Biochemist: The nanobody covers a patch of helices and loops on an acetyltransferase (GNAT) domain-containing protein. Both chains are numbered sequentially, with no antibody scheme.

Target: MILFKQAMLEDANELVKVKIEAFKEDVLLYGSGPSGHDSLDIQRNLIKNELCYKILNRNKIIGGFVIFNRGNNHFRLGNIFIHPDYQNKGIGTLAIKFIEKEFNYVKKWSLDTPYLSYRNHHFYEKMGYKKVSETKPEEGSEFRLYEYEKIMG

Starting nanobody: QVQLVESGGGLVQAGGSLRLSCAASGSISSFDLLGWYRQAPGKQRELVAVIFDDGDTKYADSVEGRSTISSDNAKNTVYLQLSSLKPEDTAVYYCNAVNSYLFGSGRGKQYWGQGTQVTVSS

Modelled complex:
């Protein structure tokens, strides 16, 4: 049974351990994961200052996410991470549904994801998000982030 | 380790059609997405089409309505049907297979073929 609960400071260590596993392939193949994904201090700061959630399977932390209140009924979804052993089990869909139900007063959700993350693009588009912009790449790079928004009705 | 081998390229007149094939040395049903990319001389490699493990597809704007990606898991083969070909479609076409975690970078572990040349004459 999958549950979603707000994270507490005592969860920080385990959240970082799970986050490291969730991004291990990115680090192995591309030399880096998301900024700060392996930092206990950053995870503690997120728990203190933002809407940070843990994803539970039978009291075991298997993932998490963070939500940033941008004001004016606009929330931004930060990174969702799911332990590799729990991928392809529909947990991403459950997380988005939980977020939208729990924060049903939110009028706009936003997020970003890398331009080559086609699986992420497909997932968010199926969840009703639409690409609205992309960042400008730095010179000598094609890397950019796609910006997605979902307007709640 | 999976090997991908493209075939079906060649010289074709503008307005014509080609079917590209990509044979995999292993099972394609295990990949989260399969795709075709192309690279014209002096340009960057660009997406042409992808098919996801749920059967949904996505196409680049430049080929939408003129292309169809499909897969045959029994033959471990991915196809790209191109029609109404234009000289601008001239490129080396590459097959791609990806295993990636949802919510990661999305790049994942990628396998690439060596490419097949498509040349569209005016």
């Amino acid at each position: 049974m999958i549950l979603f609960k707000q994270a507490m400071l005592e969860d920080a260590n385990e959240l970082v351990k799970v986050k490291i596993e969730a991004f291990k392939e990115d680090v192995l193949l591309y030399g880096s994961g998301p900024s700060g994904h392996d930092s206990l201090d950053i995870q503690r700061n997120l728990i203190k200052n933002e809407l940070c959630y843990k994803i539970l399977n039978r009291n075991k932390i298997i993932g998490g996410f963070v939500i940033f209140n941008r004001g004016n009924n606009h929330f931004r979804l930060g990174n969702i991470f799911i332990h590799p052993d729990y991928q392809n089990k529909g947990i991403g869909t459950l997380a988005i549904k939980f977020i939208e139900k729990e924060f049903n007063y939110v009028k706009k959700w936003s997020l970003d994801t890398p331009y080559l993350s086609y699986r992420n693009h497909h997932f968010y588009e199926k969840m009703g998000y639409k690409k609205v912009s992309e960042t400008k790449p730095e010179e000598g790079s094609e890397f950019r982030l796609y910006e997605y928004e979902k307007i709640m009705g | 380790q999976v090997q991908l081998v493209e075939s079906g390229g060649g010289l074709v007149q503008a307005g014509g059609s080609l079917r590209l094939s990509c044979a995999a040395s292993g099972s394609i049903s295990s990949f989260d997405l399969l795709g075709w990319y192309r690279q014209a001389p002096g340009k960057q490699r660009e997406l042409v089409a992808v098919i996801f493990d749920d059967g949904d597809t996505k196409y680049a704007d430049s080929v939408e309505g003129r292309s169809t990606i499909s897969s045959d898991n029994a033959k471990n083969t991915v196809y790209l049907q191109l029609s109404s070909l234009k000289p601008e479609d001239t490129a080396v076409y590459y097959c791609n297979a990806v295993n990636s975690y949802l919510f990661g970078s999305g790049r994942g572990k990628q396998y690439w073929g060596q490419g097949t040349q498509v040349t569209v004459s005016s």

What does that surface offer?

Structural biologist: The target presents a hydrophobic cluster of Ile80, Ile82, Phe123 and Tyr124, acidic Glu25 and Asp26, and a stretch from Leu116 to Lys126 that includes Arg119. The binder's CDR3 makes most of the contacts. All structures and binding effects here are computed estimates that experiments would have to confirm.

Biochemist: The first trial is p.Leu102Ser/p.Phe103Ala/p.Gly106Leu. Binder Leu102 rests on target Arg119 and Phe123, Phe103 sits in the cluster, and the Gly106 backbone hydrogen-bonds to Ser117. How does affinity change?

Structural biologist: It probably falls sharply, and no reliable pose emerges. Lost hydrophobic bulk and crowding at 106 are both plausible causes. The starting design remains the parent, our best so far.

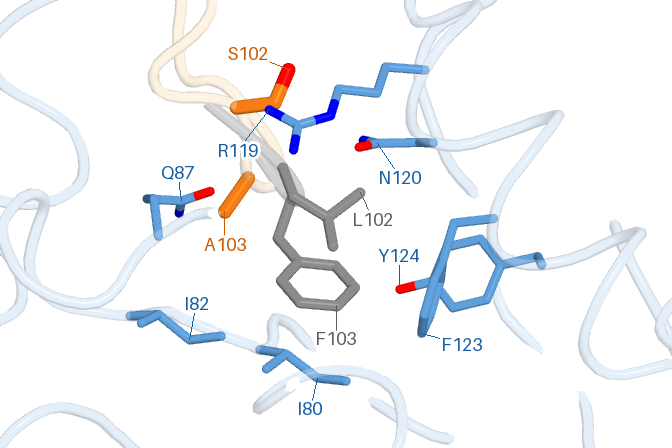
Binder p.Leu102Ser/p.Phe103Ala, overlaid on the parent's pose near Ile80, Ile82 and Phe123, with old side chains gray, new ones orange and target residues blue. Here and below, any dashes link polar atoms that lie close in one sampled model; the text goes by what most predictions agree on, which may be fewer bonds.

Biochemist: Binder Tyr101 lies against target Glu25, Pro84 and Gln87. Should we consider p.Tyr101Met a downgrade?

Structural biologist: No, a predicted upgrade, and it becomes the parent. Methionine keeps Pro84 and Gln87 but leaves Glu25. Binder Ser105 now packs against Asp26, and Arg107 gains backbone hydrogen bonds with Tyr30 and Leu116. A slimmer, flexible side chain may let the loop settle better.

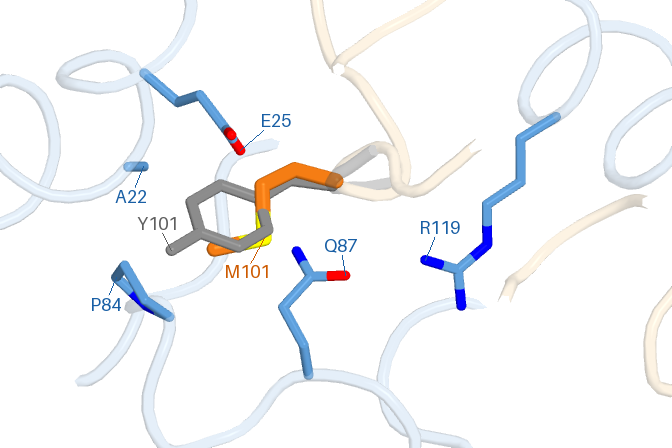
Binder p.Tyr101Met beside target Glu25, Pro84 and Gln87.

Biochemist: Binder Gly104 hydrogen-bonds through its backbone to target Ser117 and Asn120. Is p.Gly104Ala an improvement or a regression?

Structural biologist: A large predicted regression, with no dependable placement. The loop as it stands in this parent may accommodate a methyl group poorly, though the contacts don't settle that.

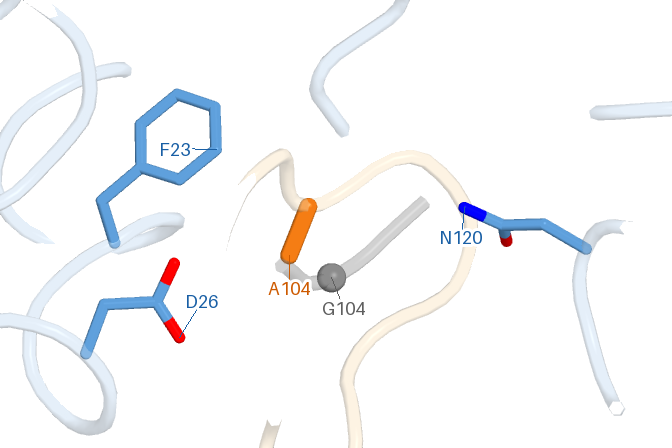
Binder p.Gly104Ala near target Phe23, Asp26 and Asn120.

Biochemist: What's your verdict on p.Asp56Asn/p.Leu102Val/p.Gly104Asp? Binder Asp56 touches target His122, Leu102 meets Gln87, Arg119 and Phe123, and Gly104 bonds to Ser117 and Asn120.

Structural biologist: A major hindrance, by prediction, leaving the pose uncertain. Valine has less reach than leucine, and aspartate puts a charge where the backbone approaches the target closely, but no single swap can be blamed.

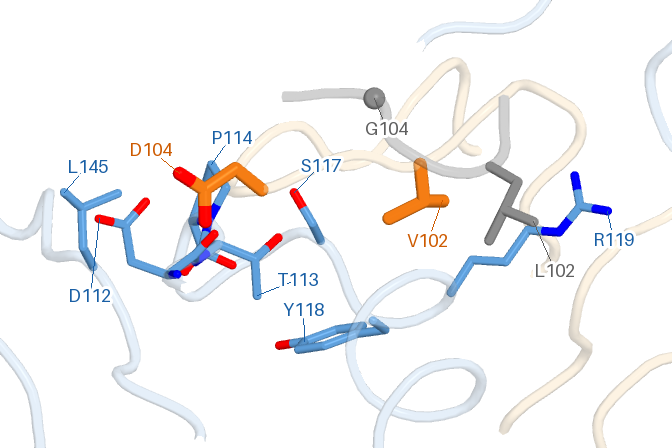
Binder p.Leu102Val/p.Gly104Asp, overlaid on the parent's pose near target Pro114, Ser117 and Arg119.

Biochemist: In the binder's CDR1, Leu33 just grazes target Tyr118 and Arg119. Would you expect p.Leu33Gln to help engagement?

Structural biologist: No, I'd expect it to hinder engagement badly, and the model finds no convincing complex. So light a contact hardly explains that. Perhaps leucine also supports the binder's own loops.

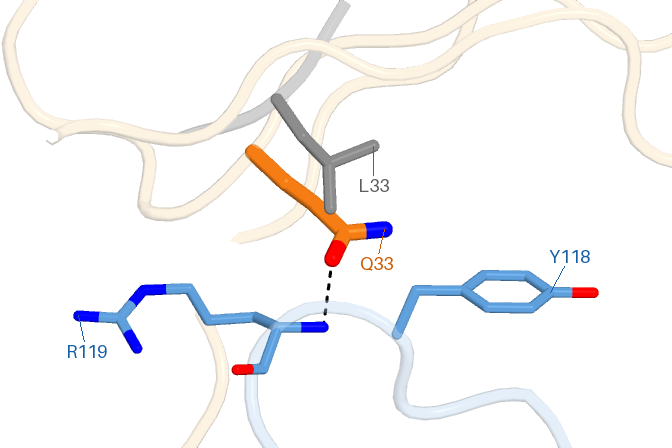
Binder p.Leu33Gln beside target Tyr118 and Arg119.

Biochemist: Binder Ser100 makes a backbone hydrogen bond to target Arg119. What does p.Ser100Leu do to affinity?

Structural biologist: It probably lowers it greatly, and the binding mode is unresolved. Leucine could in principle keep a backbone bond, so I suspect its bulk or the missing hydroxyl disturbs the loop.

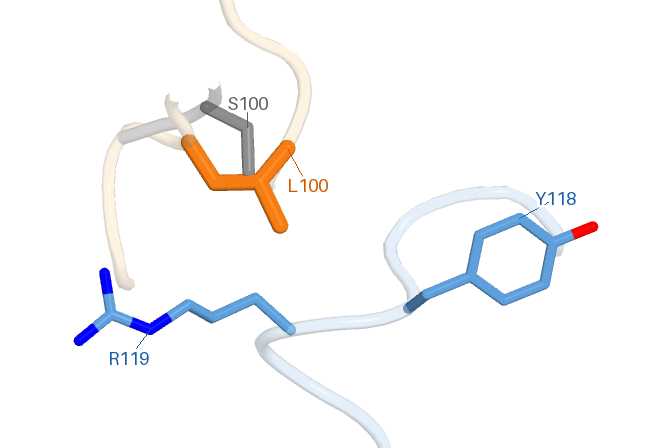
Binder p.Ser100Leu near target Tyr118 and Arg119.

Biochemist: Binder Asp32 forms a salt bridge with target Arg119, Leu102 leans on Arg119 and Phe123, and Phe103 occupies the cluster. Is p.Asp32Leu/p.Leu102Asn/p.Phe103Tyr a downgrade?

Structural biologist: Yes, a steep predicted downgrade, and the pose shifts. Leu32 touches Asn88 and Arg119, without the salt bridge. Asn102 hydrogen-bonds to Ala22, Ile82, Gln87 and Asn120, while Tyr103 stays in the cluster but loses Tyr124. Binder Met101 leaves Pro84 and Gln87, and Ser100 loses its bond to Arg119. The new polar contacts apparently don't repay those losses.

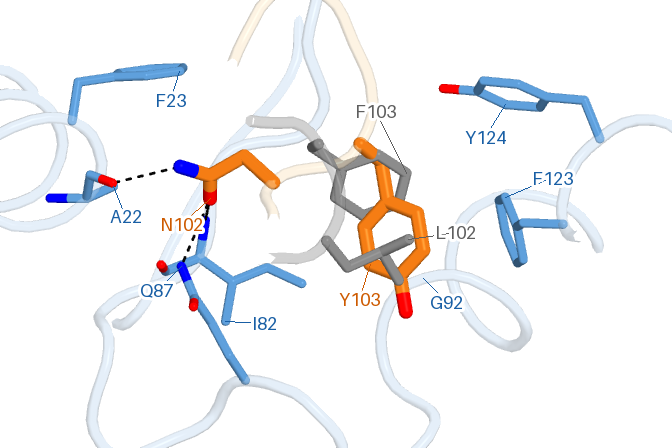
Binder p.Leu102Asn/p.Phe103Tyr among target Ala22, Ile82, Gln87 and Phe123.

Biochemist: Is p.Asp56Gly/p.Phe103Ser/p.Gly106Pro an improvement or a regression? Those binder positions currently meet target His122, the cluster and Ser117, respectively.

Structural biologist: A severe regression in the prediction, without a trustworthy pose. Serine can't fill the space of a phenyl ring, and proline restricts the backbone and removes its amide hydrogen. Either could matter.

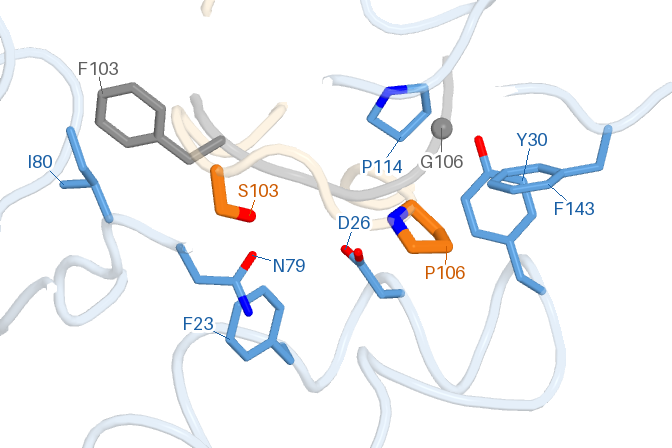
Binder p.Phe103Ser/p.Gly106Pro near target Asp26, Tyr30 and Ile80.

Biochemist: Binder Lys109 only brushes target Glu25 and Leu29. Is p.Lys109Pro a help, a hindrance or neither?

Structural biologist: A strong predicted hindrance, with the binder no longer reliably placed. Those faint contacts explain little, so proline's constraint on the CDR3 backbone is my guess.

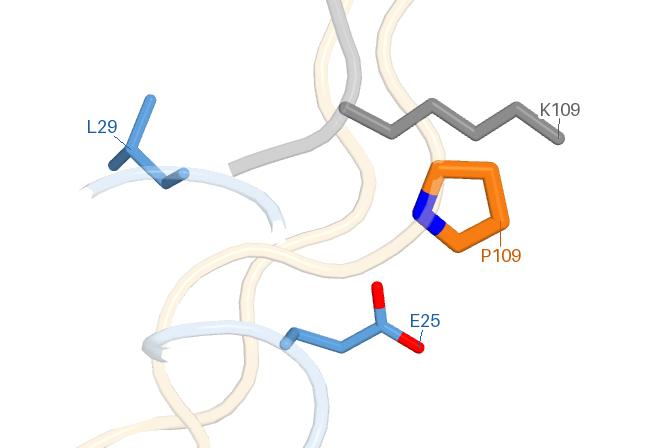
Binder p.Lys109Pro beside target Glu25 and Leu29.

Biochemist: Would you expect p.Gly106Arg to help, given that binder Gly106 bonds to target Ser117 through its backbone?

Structural biologist: No, it should hinder binding considerably, and no credible pose results. With this swap isolated, I infer that the position needs glycine's small size or backbone freedom.

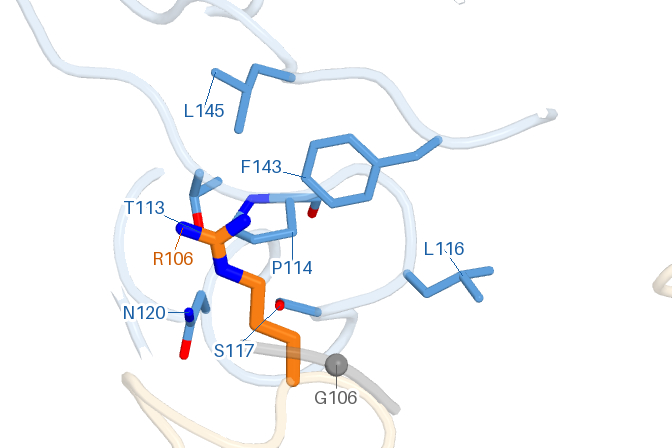
Binder p.Gly106Arg, overlaid on the parent's pose near target Pro114, Leu116 and Ser117.

Biochemist: Binder Asp56 touches target His122, and Gly104 bonds to Ser117 and Asn120. Arg107 lies against Leu116 and Tyr118, with backbone bonds to Tyr30 and Leu116. How does p.Asp56Gly/p.Gly104Ala/p.Arg107Pro change affinity?

Structural biologist: It probably raises it substantially, and this becomes the parent. Gly56 scarcely reaches His122, Ala104 keeps its backbone bonds, and Pro107 nestles against Tyr30 and Leu116. Binder Leu33, Phe52 and Asp54 gain packing against Arg119, Tyr118 and His122, respectively, while Ser105 loses its packing against Asp26.

Proline may stiffen the loop in a shape that suits alanine, but no swap can take individual credit. Since p.Gly104Ala alone was predicted to hurt, its effect seems to depend on context.

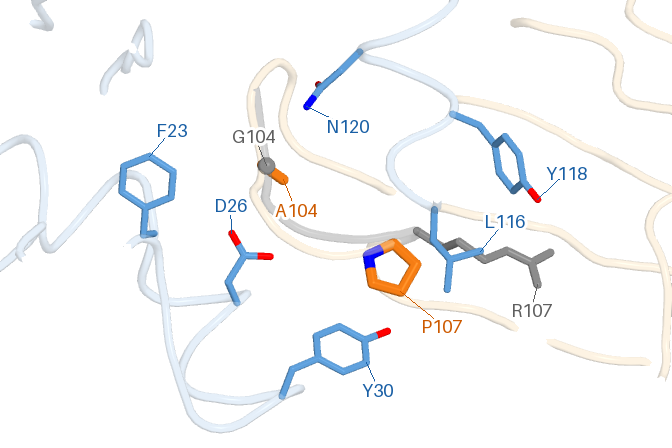
Binder p.Gly104Ala/p.Arg107Pro near target Tyr30, Leu116 and Asn120.

Biochemist: Now binder Leu33 packs against target Tyr118 and Arg119, Ser100 bonds to Arg119, and Gly106 bonds to Asp26 and Ser117. Is p.Leu33Gln/p.Ser100Leu/p.Gly106Met a downgrade from this parent?

Structural biologist: Yes, a large computed downgrade, with no settled pose. The first two swaps each fared poorly alone, and methionine may crowd the close backbone approach at 106.

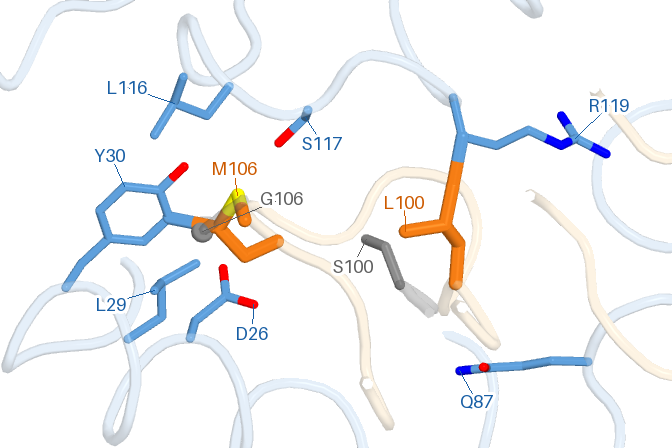
Binder p.Ser100Leu/p.Gly106Met near target Asp26, Ser117 and Arg119.

Biochemist: And p.Ser100Leu alone in this parent, where the serine still has its backbone bond to target Arg119? Improvement or regression?

Structural biologist: A large predicted regression again, and the placement is uncertain. The same result in both parents suggests that this spot needs something small or polar.

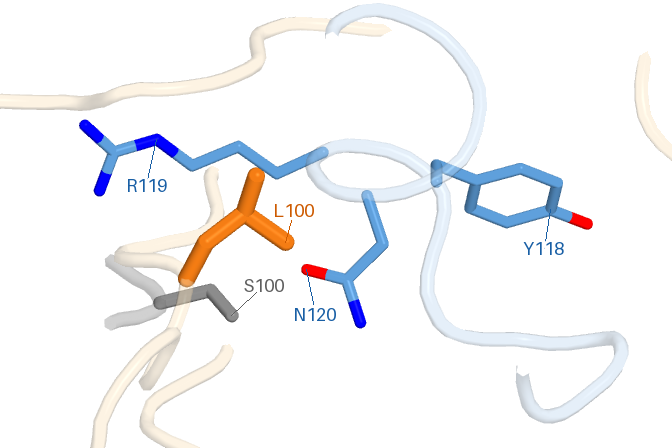
Binder p.Ser100Leu, overlaid on the parent's pose near target Tyr118, Arg119 and Asn120.

Biochemist: Binder Lys109 now rests against target Leu29. What's your verdict on p.Lys109Pro here?

Structural biologist: A large hindrance to predicted binding, although this time there is a pose. Pro109 touches Glu25 and Leu29, and binder Ser105 gains a backbone bond to Ser117. But Gly106 loses its own bond to Ser117, Ser105 leaves Pro34, and Leu33 loses its packing against Arg119. Proline seems to distort the loop beyond its own position.

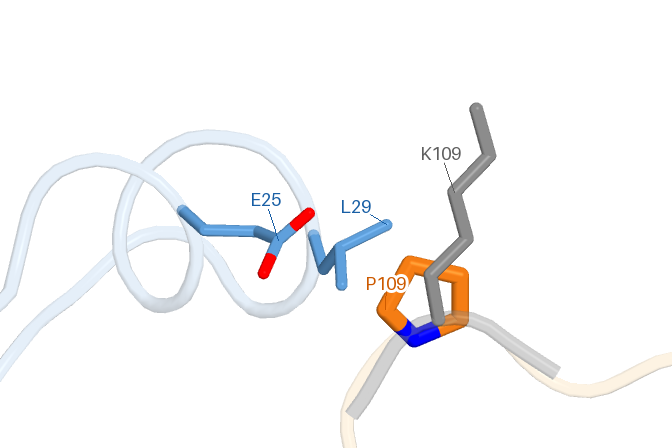
Binder p.Lys109Pro with target Glu25 and Leu29.

Biochemist: Binder Leu33 contacts target Tyr118 and Arg119, Met101 contacts Pro84 and Gln87, and Phe103 fills the cluster. Should p.Leu33Trp/p.Met101Lys/p.Phe103Met help engagement?

Structural biologist: No, it should hinder it greatly, and no clear pose is found. Added bulk at 33, a charge at 101 and the lost ring at 103 could each contribute.

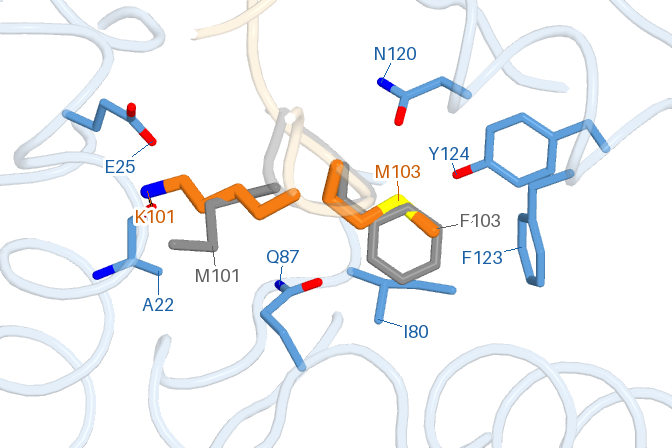
Binder p.Met101Lys/p.Phe103Met near target Ile80, Gln87, Phe123 and Tyr124.

Biochemist: Binder Asn99 is barely in contact with target Glu25, while Leu33 and Ser100 both meet Arg119. How does p.Leu33Gln/p.Asn99Arg/p.Ser100Leu affect affinity?

Structural biologist: It probably drops a long way, and the complex can't be modelled with confidence. Arginine might suit an acidic neighbor, but alongside two swaps that were each unfavorable alone, its own effect is unreadable.

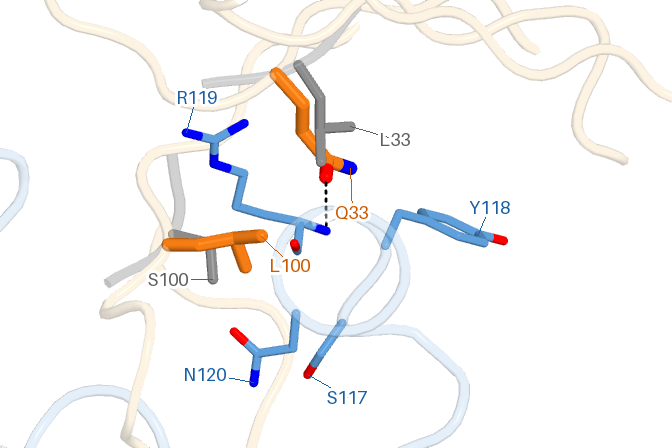
Binder p.Leu33Gln/p.Ser100Leu near target Tyr118, Arg119 and Asn120.

Biochemist: Binder Asp32 pairs with target Arg119, Leu33 lies on Tyr118 and Arg119, and Gly56 skims His122. Would p.Asp32Ser/p.Leu33Glu/p.Gly56Asp count as a downgrade?

Structural biologist: Yes, a big one in the prediction. Ser32 still touches Arg119 but has no salt bridge, and Glu33 trades its packing for a hydrogen bond to the Arg119 backbone. Asp56 contacts His122 and forms a salt bridge with Lys126, while binder Phe52 loses Tyr118 and Lys109 loses Leu29. The new salt bridge seems not to offset the losses around Tyr118 and Arg119.

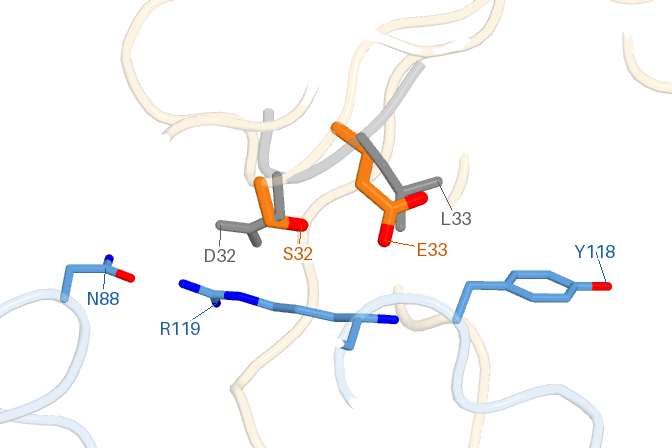
Binder p.Asp32Ser/p.Leu33Glu near target Asn88, Tyr118 and Arg119.

Biochemist: Binder Leu102 and Phe103 both lean on target Phe123, and Ser105 hydrogen-bonds to Asp26 and touches Pro34. Is p.Leu102Ser/p.Phe103Gln/p.Ser105Val an improvement or a regression?

Structural biologist: A large predicted regression, with no reliable pose. Polar groups replace the hydrophobic pair, and valine has no hydroxyl for Asp26, so the chemistry looks mismatched in both places.

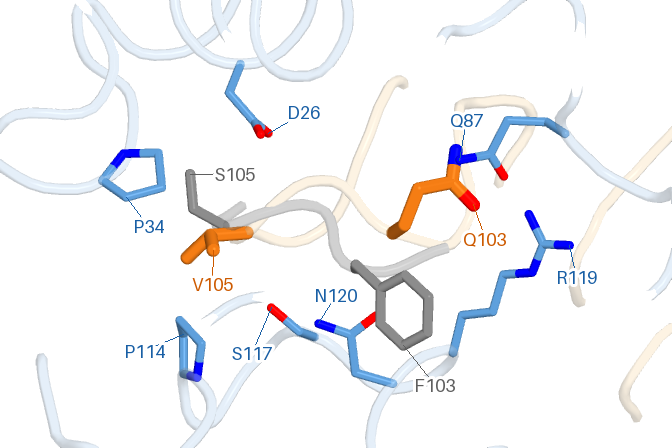
Binder p.Phe103Gln/p.Ser105Val, overlaid on the parent's pose near target Asp26, Pro34 and Asn120.

Biochemist: Which design comes out best overall?

Structural biologist: The one carrying p.Asp56Gly/p.Tyr101Met/p.Gly104Ala/p.Arg107Pro. It is predicted to bind far better than the start, with a confidently modelled interface.

Final nanobody: QVQLVESGGGLVQAGGSLRLSCAASGSISSFDLLGWYRQAPGKQRELVAVIFDDGGTKYADSVEGRSTISSDNAKNTVYLQLSSLKPEDTAVYYCNAVNSMLFASGPGKQYWGQGTQVTVSS

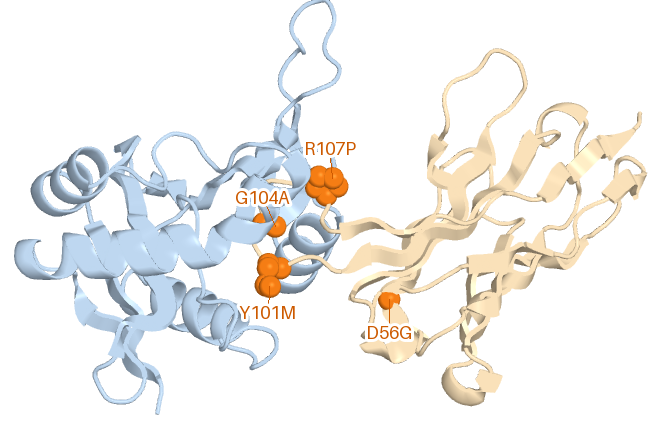
The whole final complex, with the target pale blue, the binder pale orange and side chains that differ from the start as orange spheres.

Biochemist: So what does this target want from a binder?

Structural biologist: The predictions favor a CDR3 with hydrophobic Leu102 and Phe103 against the target's Phe123 and its cluster, although neither was changed alone. They favor methionine over tyrosine at 101, beside Pro84 and Gln87. Small residues at binder positions 100 and 104 to 106 bring the backbone close to target Asp26, Ser117, Arg119 and Asn120, with Ser105 also offering a hydroxyl to Asp26. Pro107, against Tyr30 and Leu116, is favored as a package with Ala104 and Gly56.

Outside CDR3, the best model sets binder Leu33, Leu47 and Phe52 against target Tyr118. It also pairs binder Asp32 with Arg119, Asp54 with Lys126, and Lys58 with Glu125.

The predictions argue against bulk at binder positions 100 and 106, glutamine at 33, proline at 109, and alanine at 104 on its own. Every combination that replaces Leu102, Phe103 or Asp32 also fares poorly, so they favor keeping that hydrophobic pair and the salt bridge to Arg119.